# Antibody Recognition of a Malassezia RlpA-like Domain

The target is the RlpA-like protein double-psi beta-barrel domain-containing protein from Malassezia.

Target sequence: MRATFFTTVLVTLASAVLAAPTNSASMEKRGNGGRVTYYSGYMMANPACGGVAPNDDDMVAAVRSDSQFKCGDDVTLWNGDKSVTVKIVDHCESCTFGEWFDISKSAFSKLGALELGIINDIAYWNWSKH

Starting antibody Fv, numbered sequentially along each chain: VH: QVQLQESGPGLVKPSETLSLTCTVSGGPILGIHTAWTWIRQSPGKGLEWIGHIENDGSTYYNPSLKSRLTISIDTSKTQFSLKLSSVTAADTAIYYCVRATFGWGFDIWGQGTMVTVSS VL: DIQMTQSPSSLSASVGDRVTITCQASQDISNLLNWYQQKPGKAPKLLIYDASILHTGVPSRFSGSGSGTDFTFTISSLQPEDIATYFCQHGRIFNAAFGGGTKVEIK

The predicted pose of the binder on its target:
């Protein structure tokens, strides 16, 4: 009973998913069931969001071009107890469904071993201040 | 649209090095989040992942083959290659070069090339 | 390492029959399971990824289901062009593990 009540907080019947209103100065985008893969090397050379090309050590992500997450957003990703915050800097053409984050190798390594290649069931959260 | 084609000798003598090249056409070798992969198929072992090279030059090898295996990429020629040293009859197989797209799996395959290890 | 056990190793069915193939993983792989079709003399072709999602251009008579360790591939109405060997694969591109294959023939 109680352990599952706290898992992911749950998107579920946990109070967090039933979501008390946040401060009117902020917007949250969050969910579960996300997917994470990684990208590296020359794939980072021409970020769709513009600006200086990141490298493998930067905490960055590419998302589907029609994603709810936009250029410059910071998104925190969880694989269980492990987390990383990434900045959206690029688009991922192979990320064709769901909430899919193609993140730098360094960011991926915060969530699991690179040899996993894919991590499913990622919780994600974007905290925007304005 | 993207096509892969294996090339190399079909016959290799025991203890020598098997060397294959995959030519990528119909699209850039650096265009999609990919792992450029070698897979082989034999009656005894079925389909067997050999290893791959990623766009940043990182290589990952099947542990059972790792000590004999080199995979490399030549972006200027849109090619990647396989070298497997000290071959035996157990290395006789059809060898495929394969595009692995992260999140989808092995989505584009070459036709395959038969390699026989025999004296 | 993860092993994929596929059954049956072969089957014969009539045109129009429903065909079912199973695949079992040696440990929980969530929904990371792909299915491939290999026609005689040809390379494998990706049909289904993530257990149930049809790859582009794959006819709707093909389907997949399952999660965890037990997965099923179905051809709802077998056609003559479906003569092939079908493989499951742990949908990871590192040290990928394939099933032994199921050869499908027409009676």
């Amino acid at each position: 009973m109680r352990a599952t009540f706290f898992t992911t907080v749950l998107v579920t019947l946990a109070s967090a998913v039933l979501a008390a209103p946040t401060n009117s100065a902020s917007m949250e985008k969050r969910g579960n069931g996300g997917r994470v893969t990684y990208y590296s090397g020359y794939m980072m050379a021409n970020p769709a969001c513009g600006g200086v090309a990141p490298n493998d050590d930067d905490m960055v992500a590419a998302v589907r071009s029609d994603s709810q997450f936009k250029c410059g957003d910071d998104v925190t990703l969880w694989n269980g107890d492990k987390s990383v915050t990434v900045k959206i800097v690029d688009h991922c053409e192979s990320c064709t469904f769901g909430e899919w984050f193609d993140i730098s190798k360094s960011a991926f390594s915060k969530l699991g071993a690179l040899e996993l290649g894919i991590i499913n069931d990622i919780a994600y959260w974007n905290w925007s201040k304005h | 649209q993207v096509q892969l084609q294996e090339s190399g000798p079909g016959l290799v003598k025991p203890s020598e090095t098997l060397s294959l090249t995959c030519t990528v056409s119909g699209g850039p070798i650096l265009g999609i989040h990919t792992a450029w992969t070698w897979i082989r198929q034999s009656p005894g072992k079925g389909l067997e992942w050999i290893g791959h090279i990623e766009n940043d030059g990182s290589t990952y090898y099947n542990p059972s083959l790792k000590s004999r295996l080199t995979i490399s990429i030549d972006t200027s020629k849109t090619q990647f290659s396989l070298k497997l040293s000290s071959v035996t009859a157990a290395d006789t197989a059809i060898y495929y070069c394969v595009r692995a797209t992260f999140g989808w799996g092995f989505d584009i395959w070459g036709q395959g090339t038969m390699v026989t290890v025999s004296s | 390492d993860i092993q994929m056990t596929q059954s049956p190793s072969s089957l014969s069915a009539s045109v129009g029959d429903r065909v079912t193939i199973t695949c079992q993983a040696s440990q929980d792989i969530s929904n990371l399971l792909n299915w491939y079709q290999q026609k005689p003399g040809k390379a494998p072709k990706l049909l289904i990824y993530d257990a149930s999602i049809l790859h582009t251009g794959v006819p709707s008579r093909f389907s997949g289901s399952g999660s965890g360790t037990d997965f099923t591939f179905t051809i709802s109405s077998l056609q003559p062009e479906d003569i092939a060997t079908y493989f499951c694969q742990h949908g990871r591109i590192f040290n990928a593990a394939f099933g032994g294959g199921t050869k499908v023939e027409i009676k």

Every structure and effect described here is computed, by comparing modelled interfaces, rather than measured.

## 1. Light F94R

Relative to the starting design, light F94R is predicted to bind worse. Neither molecule is placed reliably on the target, so contacts cannot explain the difference. The starting design remains the incumbent.

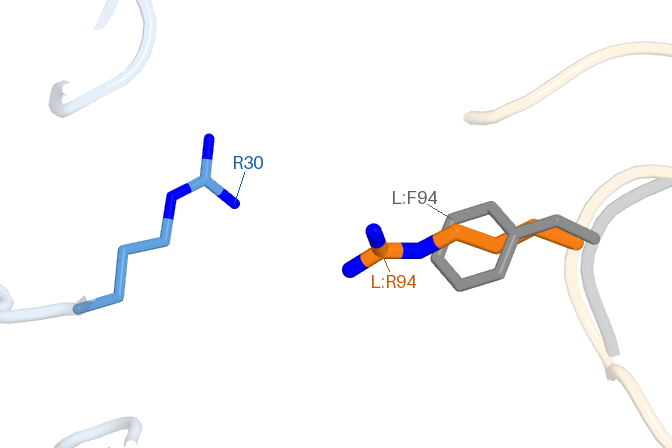
Light F94R near target R30, with the old binder laid onto the new pose, the old side chain gray, the new one orange and the target blue. These views use one predicted model apiece and draw its polar contacts as dashes; the text counts only contacts that most of the models share.

## 2. Heavy H33N/E54M

The modelled interface of heavy H33N/E54M is likely poorer than the incumbent's. The binding mode stays uncertain, and the effects of the CDR-H1 and CDR-H2 substitutions cannot be separated. Both are dropped.

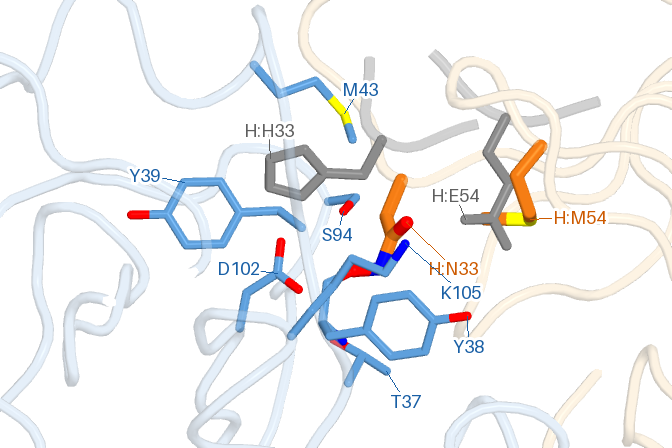
Heavy H33N/E54M with target T37, Y38, D102 and K105.

## 3. Light N31T

The light N31T variant is predicted to bind more tightly than the incumbent. A credible pose emerges, with this CDR-L1 threonine grazing target R35 and N120. Such faint contact hardly explains the gain. The candidate becomes the incumbent.

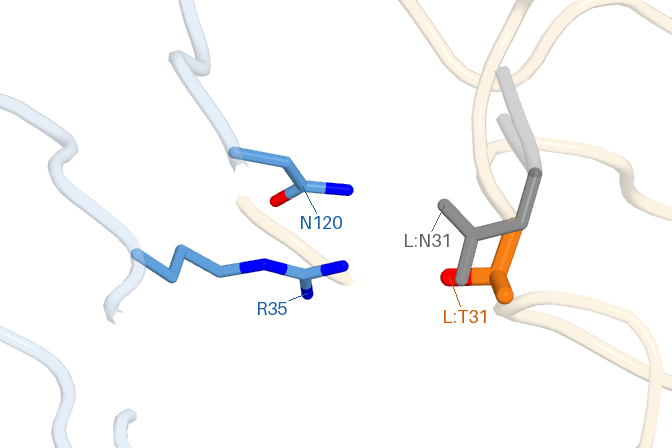
Light N31T with target R35 and N120.

## 4. Heavy G103F

Against the incumbent, heavy G103F is expected to bind better. The CDR-H3 glycine only skims target R35, W100 and I118, whereas phenylalanine rests against target C92, S94, C95 and W100. Heavy F102 also reaches target I118, although light D50 leaves target F97. The ring probably covers a largely nonpolar surface that glycine leaves open. The substitution is kept.

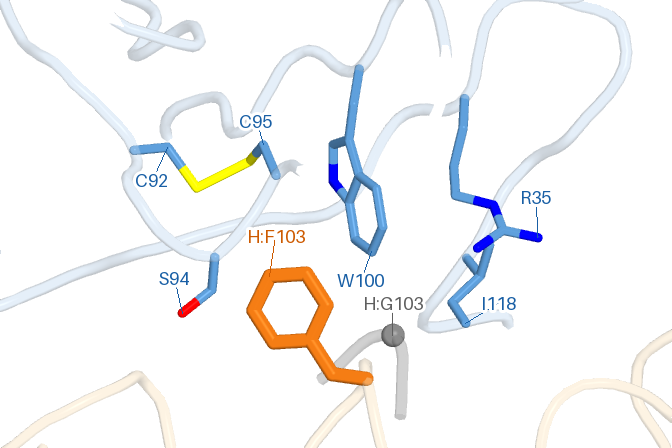
Heavy G103F with target C92, S94, C95 and W100.

## 5. Heavy I32L

For heavy I32L, the computed interface is likely worse than the incumbent's. In CDR-H1, isoleucine brushes target Y42 and M43, and leucine just as lightly brushes target M43 and S94. Heavy H33 trades target Y38 for D102, and heavy F103 trades target S94 for R35. Leucine seems to shift its neighbours without gaining a hold of its own, and is discarded.

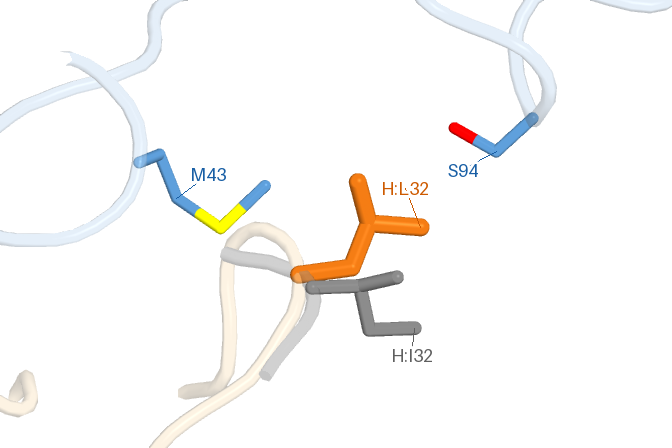
Heavy I32L with target M43 and S94.

## 6. Heavy I32R/light R92Y

The heavy I32R/light R92Y variant is predicted to hold the target more tightly than the incumbent. Unlike the marginal isoleucine, heavy R32 lies against target Y39, M43 and C92 and forms a salt bridge with target D102. In CDR-L3, tyrosine keeps the old arginine's contact with target L116 and adds I118.

Heavy H33 leaves target Y38, hydrogen-bonds to T37 and packs against W100 and D102, while heavy F102 and F103 give up target I118 and S94, respectively. Charge pairing and aromatic cover of aliphatic residues are both plausible benefits, but neither is isolated. Both substitutions are carried forward.

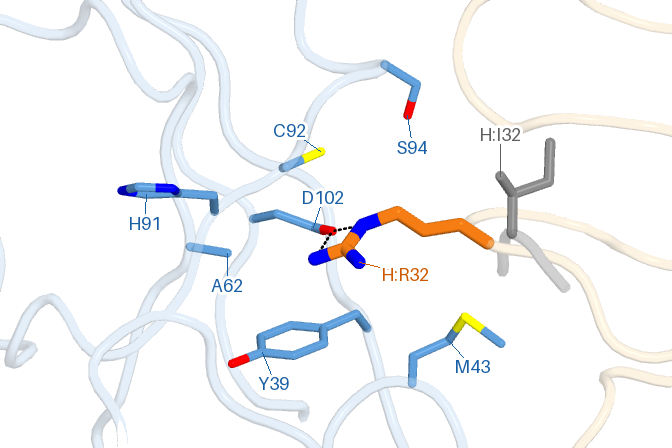
Heavy I32R with target Y39, M43, C92 and D102.

## 7. Light F94R

Relative to this incumbent, light F94R is predicted to bind far worse. The CDR-L3 phenylalanine lies along target E115, L116 and G117, and with arginine the pose becomes unreliable. The flat ring appears to anchor this stretch in a way that a flexible, charged chain cannot. Phenylalanine stays.

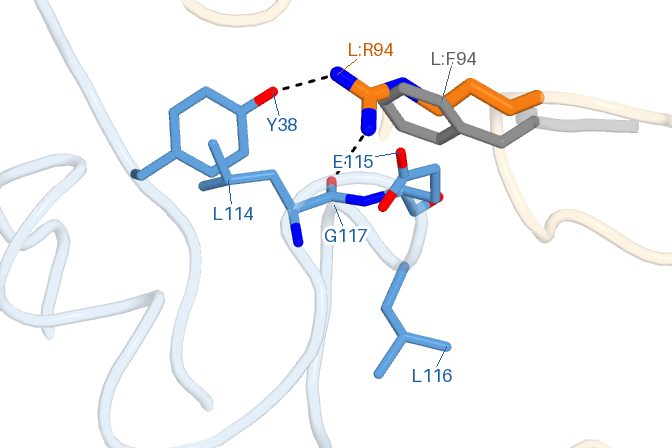
Light F94R with target E115, L116 and G117.

## 8. Heavy D56Y/light Y92M

The modelled interface of heavy D56Y/light Y92M is likely far poorer than the incumbent's. Heavy D56, in CDR-H2, hydrogen-bonds to target S40 and pairs with target K105, despite the like charge of target D56 nearby. Light Y92 covers target L116 and I118. With both replaced, no dependable pose remains. Either loss could be responsible, and the candidate is set aside.

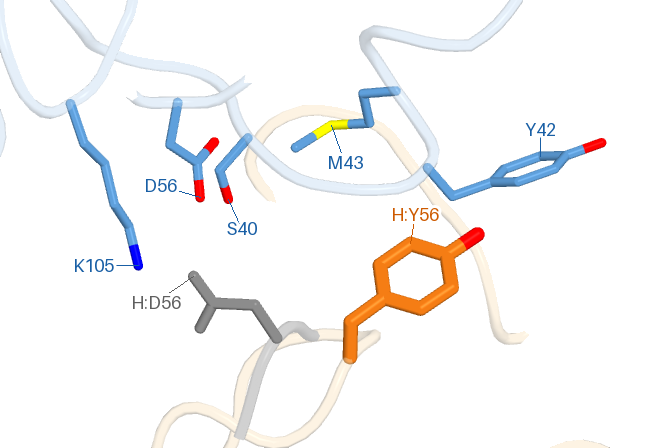
Heavy D56Y with target S40, D56 and K105.

## 9. Heavy H33N

The heavy H33N variant is computed to bind more tightly than the incumbent. Histidine hydrogen-bonds to target T37 and D102 and presses against W100 and D102. Asparagine keeps the bond to D102 and gains one to the backbone of target Y38, while heavy R32 leaves target Y39. The compact amide may fit these polar partners better.

The substitution is adopted. Its earlier showing in candidate 2 could reflect either heavy E54M or the different background.

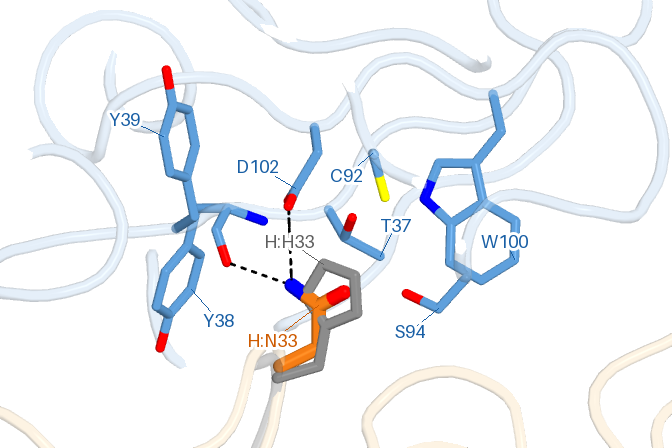
Heavy H33N with target T37, Y38, W100 and D102.

## 10. Light F94R

Compared with the new incumbent, light F94R is expected to bind far worse. This time a pose survives: arginine contacts target L114 and E115 and hydrogen-bonds to the L114 backbone, but abandons the ring's contacts with L116 and G117. Heavy R32 regains target Y39, yet heavy Y60 loses target E115, light Y92 loses target I118, and light S30 loses its hydrogen bond to target N120. The new bond evidently cannot repay this wider loosening, and the incumbent stands.

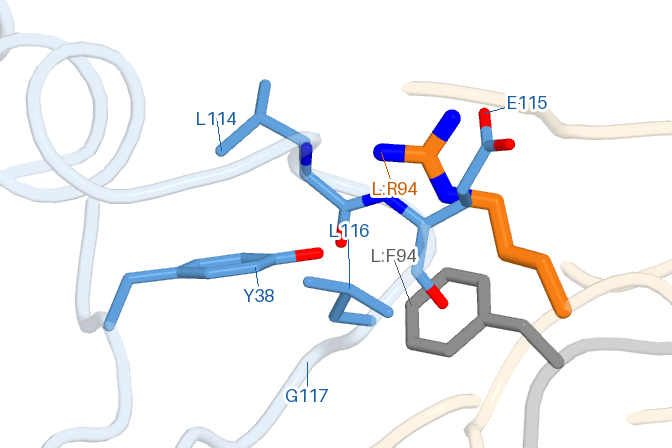
Light F94R with target L114, E115, L116 and G117.

## 11. Heavy T34R

For heavy T34R, the predicted interface is likely much worse than the incumbent's. The CDR-H1 threonine has no persistent target contact. Arginine reaches target M43, hydrogen-bonds to the Y38 backbone and forms a salt bridge with D102, but heavy N33 loses its bonds to those same Y38 and D102 partners.

Heavy R32 exchanges packing on target C92 for a bond to the H91 backbone, and heavy F102 gains target S94 and W100. The added arginine probably competes for groups that are already well served. It is not retained.

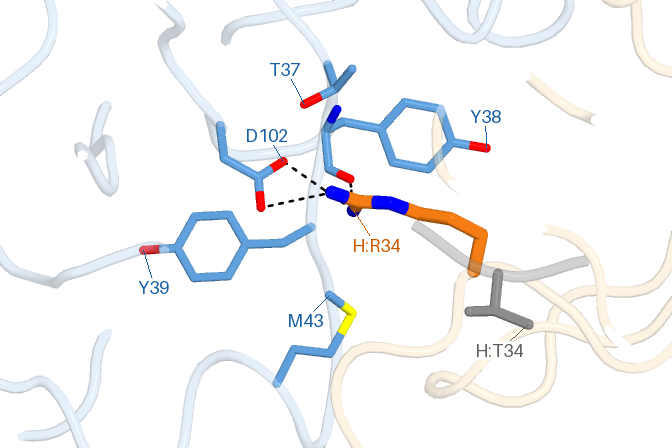
Heavy T34R with target Y38, M43 and D102.

## 12. Heavy G57L

The heavy G57L variant is predicted to bind about as tightly as the incumbent. Neither residue at this CDR-H2 position steadily touches the target, and heavy R32 merely regains target Y39. The extra bulk apparently finds no partner, so glycine stays.

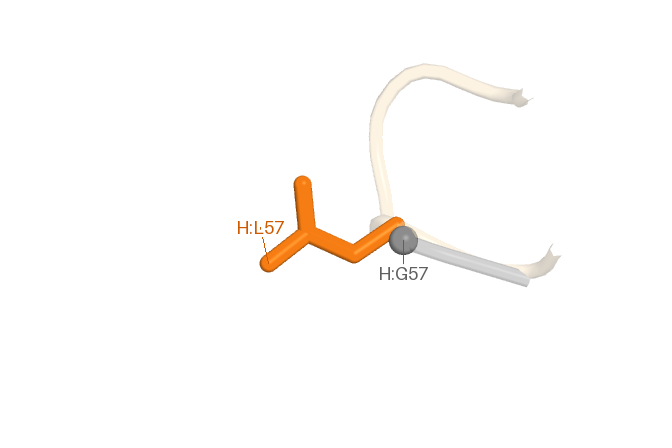
Heavy G57L, with no target residue close enough to draw.

## 13. Light I93A

Relative to the incumbent, light I93A is modelled to bind far worse. Isoleucine makes no lasting target contact, and alanine only grazes target E115. Elsewhere, heavy W104 loses target S94 and W100 and light S30 loses its bond to target N120, although heavy R32 regains target Y39. Isoleucine may brace CDR-L3 and the adjacent loops, and it is kept.

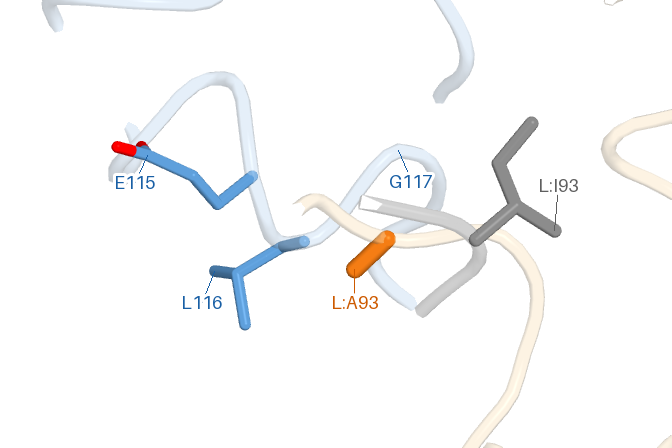
Light I93A with target E115, L116 and G117, the old binder laid onto the new pose.

## 14. Light I93A/F94R

The computed interface of light I93A/F94R is likely far weaker than the incumbent's. The candidate lacks both the putative brace and the ring over target E115, L116 and G117, and has no trustworthy pose. Each substitution is unfavourable alone, and neither rescues the other. The incumbent is unchanged.

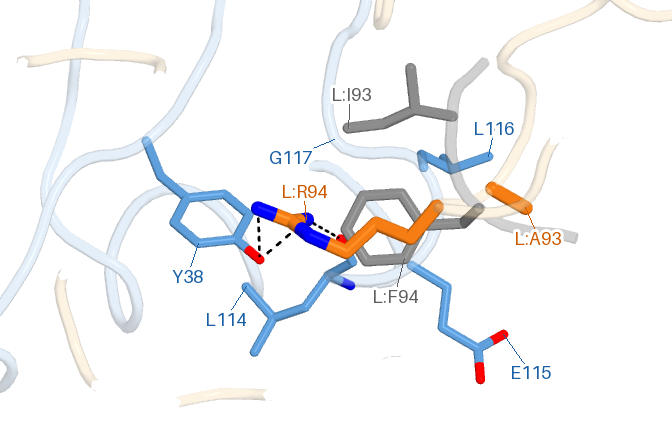
Light I93A/F94R with target E115, L116 and G117.

## 15. Heavy D56S/F106L

The heavy D56S/F106L variant is predicted to bind much less tightly than the incumbent. Serine only skirts target S40, G41, Y42 and K105, without the aspartate's hydrogen bond or salt bridge. Position 106, in CDR-H3, stays off the target, yet heavy Y60, F103 and W104 lose target E115, I118 and S94, respectively. Lost charge pairing, altered loop support or both could be responsible. Neither substitution is kept.

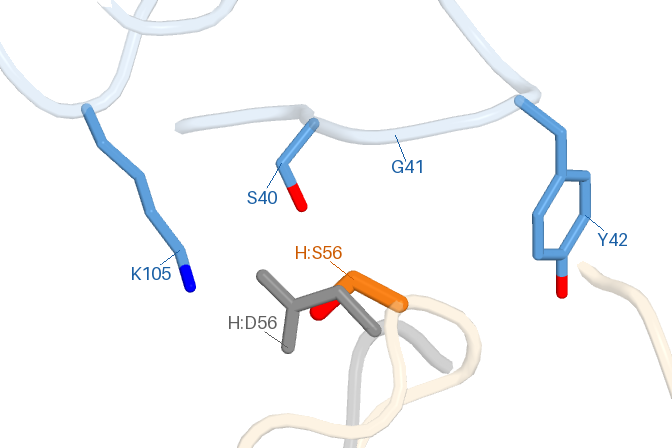
Heavy D56S with target S40, G41, Y42 and K105.

## 16. Heavy Y60W

Against the incumbent, heavy Y60W is expected to bind about equally well. Tryptophan preserves this CDR-H2 tyrosine's contact with target E115 and adds L114, but heavy E54 loses its salt bridge to target K105. Gain and loss may cancel, and tyrosine remains.

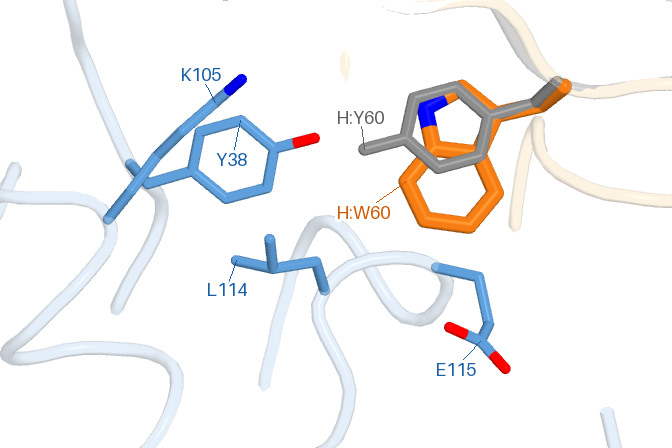
Heavy Y60W with target Y38, K105, L114 and E115.

## The resulting design

The best design overall is candidate 9, carrying heavy I32R/H33N/G103F and light N31T/R92Y. It has a confidently modelled interface and is predicted to bind far better than the starting antibody.

Final sequence: VH: QVQLQESGPGLVKPSETLSLTCTVSGGPILGRNTAWTWIRQSPGKGLEWIGHIENDGSTYYNPSLKSRLTISIDTSKTQFSLKLSSVTAADTAIYYCVRATFFWGFDIWGQGTMVTVSS VL: DIQMTQSPSSLSASVGDRVTITCQASQDISTLLNWYQQKPGKAPKLLIYDASILHTGVPSRFSGSGSGTDFTFTISSLQPEDIATYFCQHGYIFNAAFGGGTKVEIK

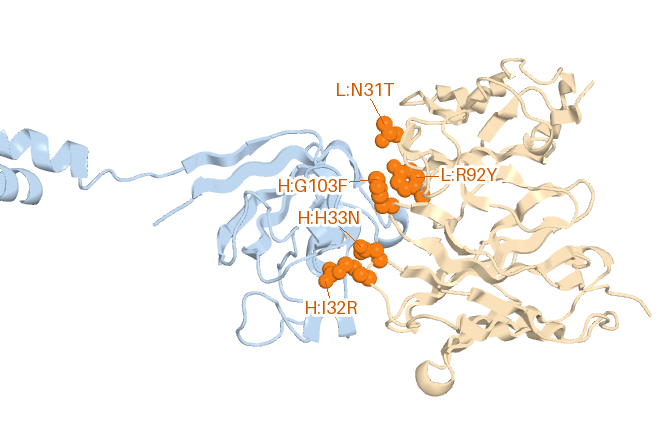
The final complex, with the target pale blue, the binder pale orange and side chains that differ from the start as orange spheres.

## What the target asks of a binder

The predictions favour aromatic side chains over the target's nonpolar surfaces. In the final model, heavy F103 settles against target R35, F97, W100 and I118, flanked by heavy F102 on target T37, Y38 and G117 and heavy W104 on target S94 and W100. Light Y92 and F94 cover target E115 through I118. At heavy 60, beside target E115, tyrosine and tryptophan serve about equally.

Polar sites appear to need matched partners. Target D102 takes arginine at heavy 32 and a small amide at heavy 33, which also bonds to the target Y38 backbone. Target K105 is met by acidic heavy E54 and D56 and the hydroxyl of heavy S58, while target N120 bonds to light S30.

The models argue against arginine at light 94, a competing arginine at heavy 34, and trimming light I93 to alanine, even though that isoleucine makes no steady target contact. Replacing heavy D56 also looks risky, although it is only ever changed alongside another substitution.